Designing an antibody against ribosomal protein L27

A surface that mixes lysines and glutamates with nonpolar side chains poses a chemical problem: a binder has to cover the greasy parts while compensating any charges it takes out of water. The site considered here, a helical stretch and a neighbouring loop on the 60S ribosomal protein L27 of Nematocida, was such a surface. The binder was an antibody Fv.

Target sequence: MLFDKETVVILSKGKYAGCKGVIVEEIKKGDKFEYVTIVGLAKAPVPVTENMTDRQKKRRESVKCFVKKMNIRHLMSTKYKMENVFDKMQIVDTTDMSEKVCLVKEAEKLFKAAYANNPAHWVFKKQVV

Starting Fv: VH: QVQLQESGPGLVKPSQTLSLTCTVSAYSISRLRQENWIRQHPGKGLEWIGYINYNGRTYYNPSLKSRVTISRDTSKNQFSLKLSSVTAADTAVYYCARLHILRDADSWGQGTTLTVSS VL: DIQMTQSPSSLSASVGDRVTITCRASQNILFYLAWYQQKPGKVPKPLIYSATDLQSGVPSRFSGSGSGTDFTLTISSLQPEDVATYFCHQYYGNPQTFGAGTKLELK

Backbone model:
């Protein structure tokens, strides 16, 4: 399937248009609208060097994420997968902002750990139009 | 504040089934990530028994899996532990706990002592 | 199963001392590690989650560090009320497991 769990996608609409994301919850069968849940990178980590200050290193290594439920018509699928990064993350389907903040913080830690393990992964590369 | 309260017998005979219930207040358990059972043997460390997550799936400690059932009743905002064929080795304080990996969501009940005695 | 090796098993320190307690996981658990404080006859009290994040209401003298396999709980300046047993807890893999504990006492 083009929009299976762990597929890397590019958002084509909304605040985060152009950002990359990973599908963490697939389309529920029987739903009227074809929605998936995405963990996305609003800001990807950037490599650091030994001669940077601690402030520079912290800023460049920082990750900013979002979690959104999106219609698949607003996504571009890619051939890339990001496996075994978000498998421990339990998605709670809620409108509660405090739960969403918690999911975003967990996602940021997971992306940062994934970057440390494989900084060359396509999801971290700058998107070329 | 989320509060958890264990209820159940304090004394159970060998070979019987232990049944404990945890009542959760303030928030719906359908919104919590993990509803855990944990026990602590006298003078020893903590042992994770298992959890039930928000979608009803269960995960058990393999050492107890053949004897353990965790279930929930979302209408009563309760989740329960059944441990079959108990022995003296099951004597412990049993805790229910909500674990949330990122925030003040971690809450533990007061614990309930189970003694298995002939 | 992921084993958590906690050290030391017991520790004596004076008020004001810097105290360090360690846990080592038998495999990479990323940041899925918590620290708990337990006083005799009381329930475990959460201190640290996600290896480094302080629980709300916990004094700032407590801090956590590490990732992967090696983790440290630090008390920057020991207070009398910090006398307790401390446990680490991994929740990366099932079964979830705890360290054997570190009993902290005053000299």
């Amino acid at each position: 399937m083009l929009f299976d769990k762990e597929t890397v996608v590019i958002l084509s609409k909304g605040k985060y248009a152009g950002c990359k994301g990973v599908i963490v919850e697939e389309i529920k069968k029987g739903d009227k609208f074809e929605y998936v849940t995405i963990v996305g990178l609003a800001k990807a980590p950037v490599p650091v060097t030994e001669n940077m200050t601690d402030r520079q290193k912290k800023r460049r290594e920082s990750v900013k994420c979002f979690v959104k439920k999106m219609n698949i018509r607003h996504l571009m699928s890619t051939k890339y997968k990001m496996e075994n990064v978000f498998d421990k993350m339990q998605i709670v389907d809620t409108t509660d902002m405090s739960e969403k903040v918690c999911l975003v913080k967990e996602a940021e830690k997971l992306f940062k750990a994934a970057y440390a393990n494989n900084p060359a992964h396509w999801v971290f590369k700058k998107q070329v139009v | 504040q989320v509060q958890l309260q264990e209820s159940g017998p304090g004394l159970v005979k060998p070979s019987q089934t232990l049944s404990l219930t945890c009542t959760v207040s303030a928030y719906s358990i359908s919104r919590l990530r993990q509803e855990n059972w944990i026990r602590q043997h006298p003078g020893k460390g903590l042992e994770w028994i298992g959890y039930i997550n928000y979608n009803g799936r269960t995960y058990y400690n393999p050492s107890l899996k053949s004897r353990v059932t965790i279930s929930r009743d979302t209408s009563k905002n309760q989740f329960s532990l059944k441990l079959s064929s108990v022995t003296a080795a099951d004597t412990a304080v049993y805790y229910c706990a909500r674990l949330h990996i990122l925030r003040d969501a971690d809450s533990w009940g007061q614990g309930t002592t189970l003694t298995v005695s002939s | 199963d992921i084993q958590m090796t906690q050290s030391p098993s017991s520790l004596s320190a004076s008020v004001g001392d810097r105290v360090t307690i360690t846990c080592r996981a038998s495999q990479n658990i990323l940041f899925y590690l918590a620290w708990y404080q337990q006083k005799p006859g009381k329930v475990p009290k959460p201190l640290i989650y996600s290896a480094t994040d302080l629980q709300s209401g916990v004094p700032s003298r407590f801090s956590g560090s590490g990732s992967g396999t090696d983790f440290t709980l630090t008390i920057s300046s020991l207070q009398p009320e910090d006398v307790a047993t401390y446990f680490c807890h991994q929740y990366y893999g099932n079964p979830q497991t705890f360290g054997a504990g570190t009993k902290l006492e005053l000299k």

Nothing was measured at the bench; all structures and outcomes were computed. The prefixes H: and L: mark the binder's heavy and light chains, and unprefixed residues belong to the target. Numbering is sequential along each chain, not by an antibody scheme. Each step was compared with the parent sequence, meaning the best design up to that point.

Step 1, L:Y32D in CDR-L1, came out far behind in the prediction. The tyrosine had hydrogen-bonded to E106 and rested against L110, whereas the variant could not be placed reliably on the target. Aspartate probably failed to replace the ring's packing and brought a negative charge towards the glutamate.

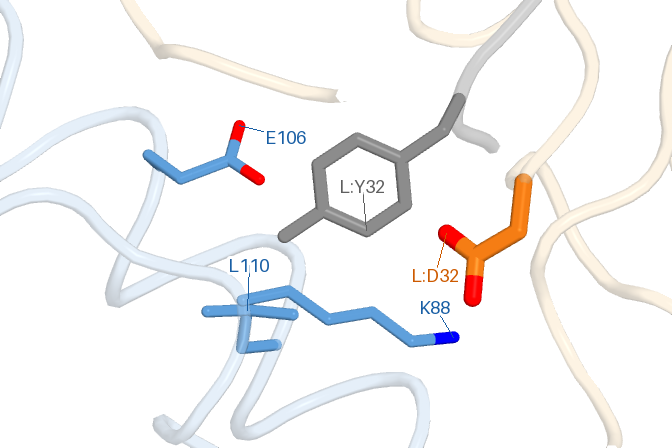
L:Y32D, with the old side chain in gray, the new one in orange, and target residues K88, E106 and L110 in blue. Throughout, dashed lines are the polar contacts of just the one model drawn; the text follows the consensus of the predictions, so the two can differ.

In step 2, H:L102E/L:F31Q made the modelled interface deteriorate sharply. The CDR-H3 leucine had touched C102, and the CDR-L1 phenylalanine had lain against K109 and L110. No dependable binding geometry remained. Lost nonpolar contact was a plausible cause, but the two edits' effects could not be separated.

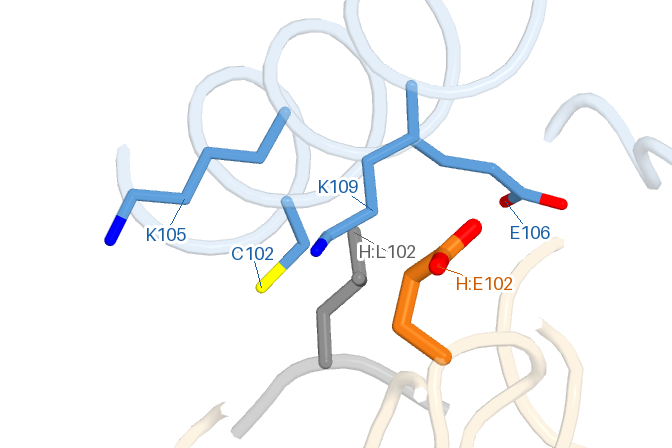
H:L102E overlaid on the parent's pose, beside C102, K105, E106 and K109.

Step 3 introduced L:D53S in CDR-L2 and fell far behind in the prediction. The aspartate had formed a salt bridge with K109. Short, neutral serine could not supply that charge pairing, which may be why the model found no convincing complex.

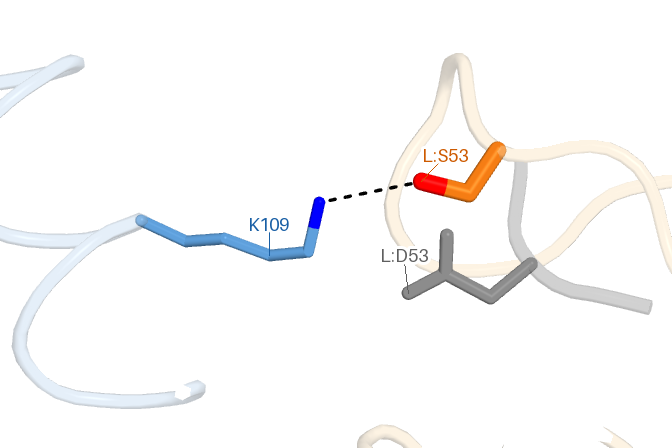
L:D53S and the target's K109.

With H:Y51W in CDR-H2, step 4 came out behind in the prediction. The tyrosine had only grazed Q90, and the variant's placement was uncertain, so the contacts did little to explain the loss.

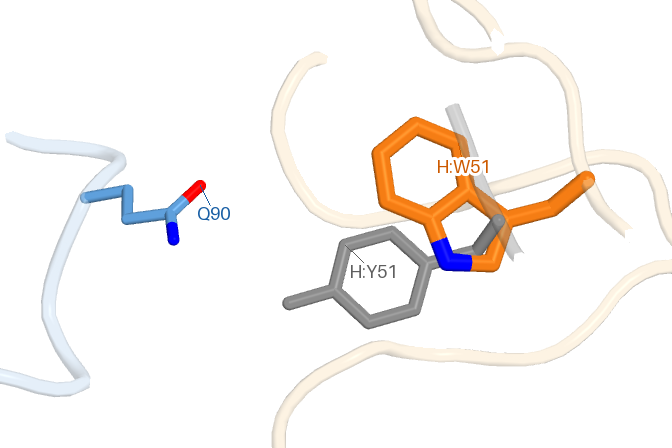
H:Y51W shown with Q90.

Step 5 combined L:F31N/L:Y32N, and the modelled interface deteriorated greatly. The rings that had covered K109 and L110 were gone, along with the hydroxyl bonded to E106, and no trustworthy arrangement emerged. Small amides presumably could not cover the same surface.

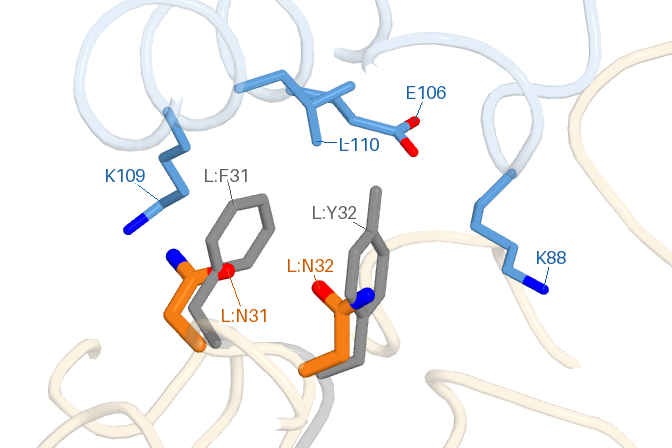
L:F31N/L:Y32N superimposed on the parent's pose, with K88, E106, K109 and L110.

L:F31Y, in step 6, finished far behind in the prediction. Tyrosine kept the ring that had met K109 and L110 and added only a hydroxyl, yet the complex became uncertain. Perhaps that spot lacked the room, or a hydrogen-bond partner, for a polar tip.

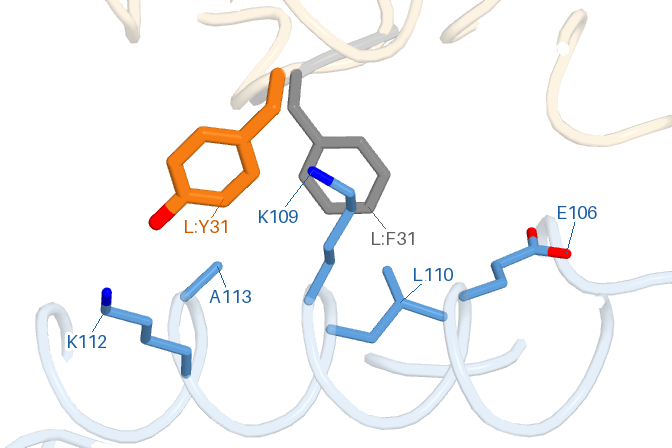
L:F31Y on the parent's pose, among E106, K109, L110, K112 and A113.

Step 7 tried L:Y32S, and the modelled interface deteriorated severely, leaving no clear binding mode. Serine had a hydroxyl but probably lacked the reach for E106 and the bulk for L110. Because it was neutral, the result suggested that charge repulsion was not needed to explain step 1.

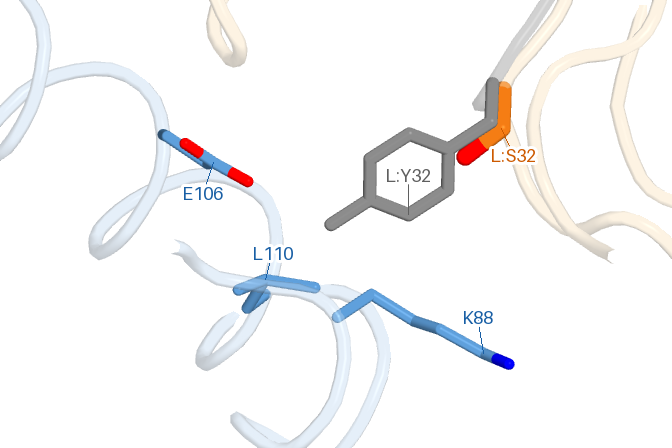
L:Y32S set into the parent's pose near K88, E106 and L110.

In step 8, H:L102I/L:F31S came out far behind in the prediction. The edits altered the branching of the side chain next to C102 and removed the ring from K109 and L110; new contacts could not be assigned. Given the sensitivity of L:F31, the serine might have sufficed, so isoleucine could not be judged.

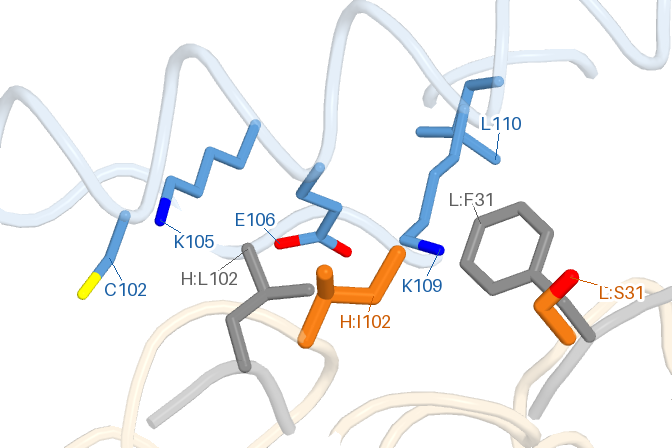
H:L102I/L:F31S overlaid on the parent's pose, with C102, K105, E106, K109 and L110.

Step 9, L:D53N, made the modelled interface deteriorate, though less than serine had. Asparagine kept roughly the shape of aspartate without its charge, and the variant still had no secure placement. This pointed to the charge facing K109 as the important feature.

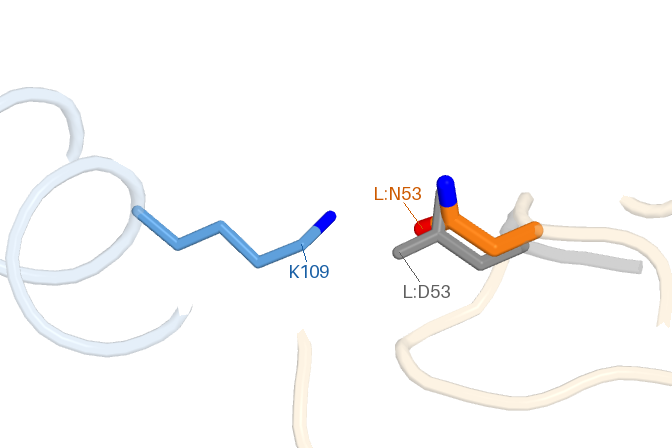
L:D53N on the parent's pose, next to K109.

Step 10 paired H:R31L/H:Y51F and ended behind in the prediction. The CDR-H1 arginine had made no lasting contact, and the tyrosine had merely brushed Q90. With no reliable structure for the variant, the loss went unexplained.

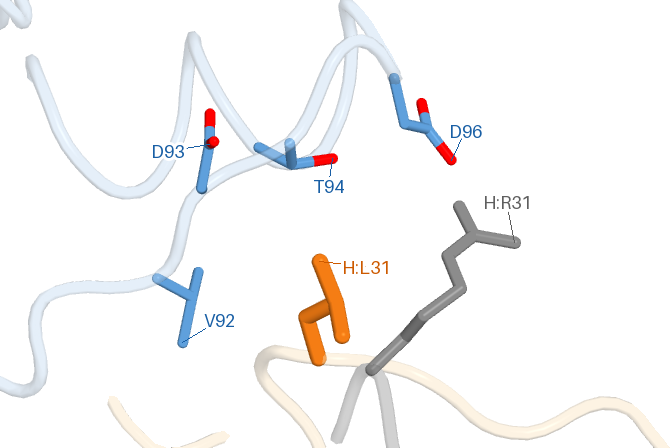
H:R31L shown with V92, D93, T94 and D96.

After L:Y32Q in step 11, the modelled interface deteriorated steeply, and the binder's position was unresolved. Glutamine could in principle donate a hydrogen bond to E106, but offered L110 no flat face. Like aspartate and serine, it apparently lacked tyrosine's combination of ring and reach.

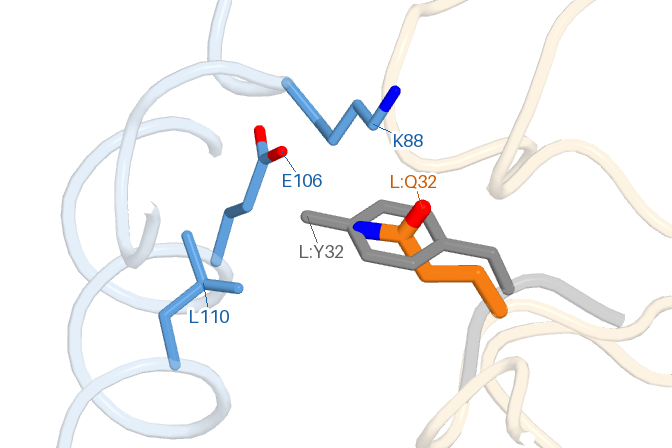
L:Y32Q superimposed on the parent's pose, beside K88, E106 and L110.

Step 12, H:N53Y/L:D53Q, landed far behind in the prediction, without a credible docked arrangement. The CDR-H2 asparagine had scarcely reached Q90, while the aspartate had paired with K109. Losing the salt bridge again was a likely cause, although the added tyrosine may have contributed.

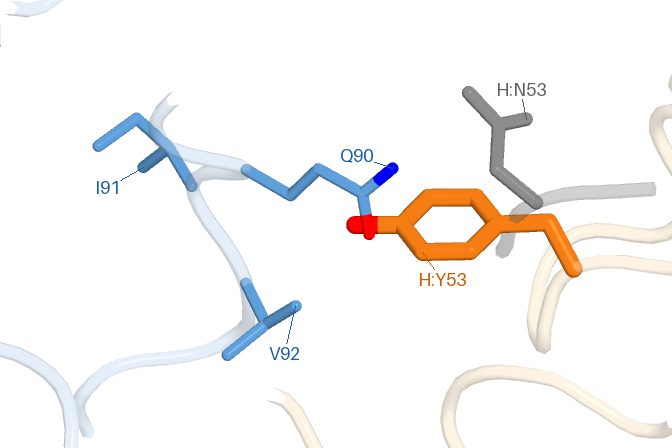
H:N53Y with Q90, I91 and V92.

Step 13, H:R31K/H:I101K, came out ahead in the prediction. Where the arginine had found no steady partner, H:K31 made a backbone hydrogen bond to Q90 and leaned on V92. In CDR-H3, H:K101 traded the isoleucine's contact with E106 for a hydrogen bond to the backbone of K88. A better grip on the target's loop may have explained the gain, but neither edit could be credited alone. Both were carried forward into the parent sequence, until then unchanged.

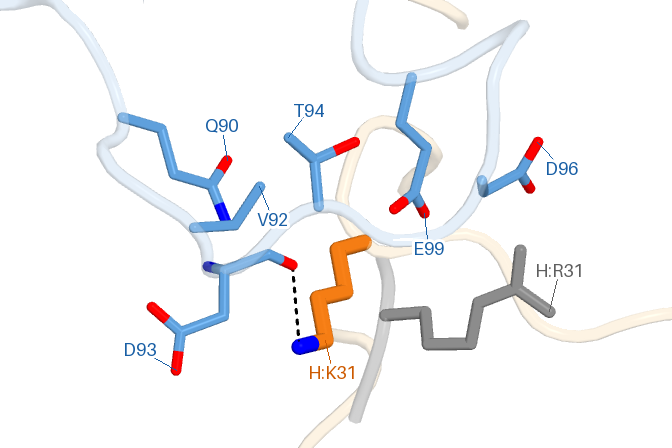
H:R31K among Q90, V92, D93, T94, D96 and E99.

Step 14 added H:L102M, and the modelled interface improved. In the updated parent sequence the leucine had rested on E106, whereas methionine lay across C102, K105, E106 and K109. Its flexible, unbranched chain probably followed the helix better, reaching the hydrocarbon stems of the charged residues. This edit was also kept.

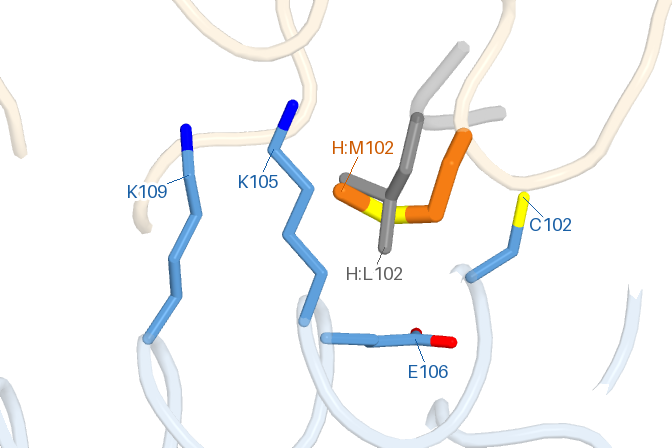
H:L102M with C102, K105, E106 and K109.

The best design overall therefore carried H:R31K/H:I101K/H:L102M and the original light chain. It came out far ahead of the start in the prediction, although confidence in its modelled interface was only moderate.

Final Fv: VH: QVQLQESGPGLVKPSQTLSLTCTVSAYSISKLRQENWIRQHPGKGLEWIGYINYNGRTYYNPSLKSRVTISRDTSKNQFSLKLSSVTAADTAVYYCARLHKMRDADSWGQGTTLTVSS VL: DIQMTQSPSSLSASVGDRVTITCRASQNILFYLAWYQQKPGKVPKPLIYSATDLQSGVPSRFSGSGSGTDFTLTISSLQPEDVATYFCHQYYGNPQTFGAGTKLELK

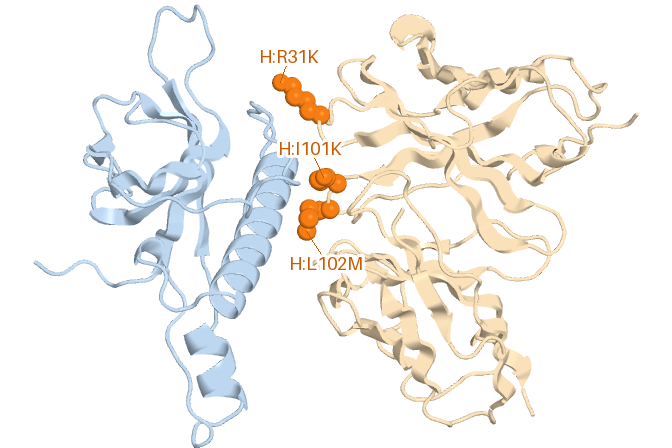
The whole final complex, with the target in pale blue, the binder in pale orange and the side chains of H:R31K/H:I101K/H:L102M as orange spheres.

Against this target, the predictions favored a light chain that met the helix with aromatic rings and a negative charge. That meant phenylalanine at L:31 over E106, K109 and L110, tyrosine at L:32 to bond with E106 and cover L110, and aspartate at L:53, which paired with both K105 and K109 in the final model. L:Y49, L:S50 and L:Y92 added hydrogen bonds but were never varied.

In the heavy chain, the predictions favored flexible, nonpolar methionine at H:102 along the helix. They also favored lysines at H:31 and H:101, tested only as a pair, which in the final model bonded to the loop backbone at D93 and K88 respectively. The edits to avoid, by the same predictions, were replacing the L:Y32 ring with a smaller polar group, adding even a hydroxyl to L:F31, neutralizing L:D53 and enlarging H:Y51 to tryptophan.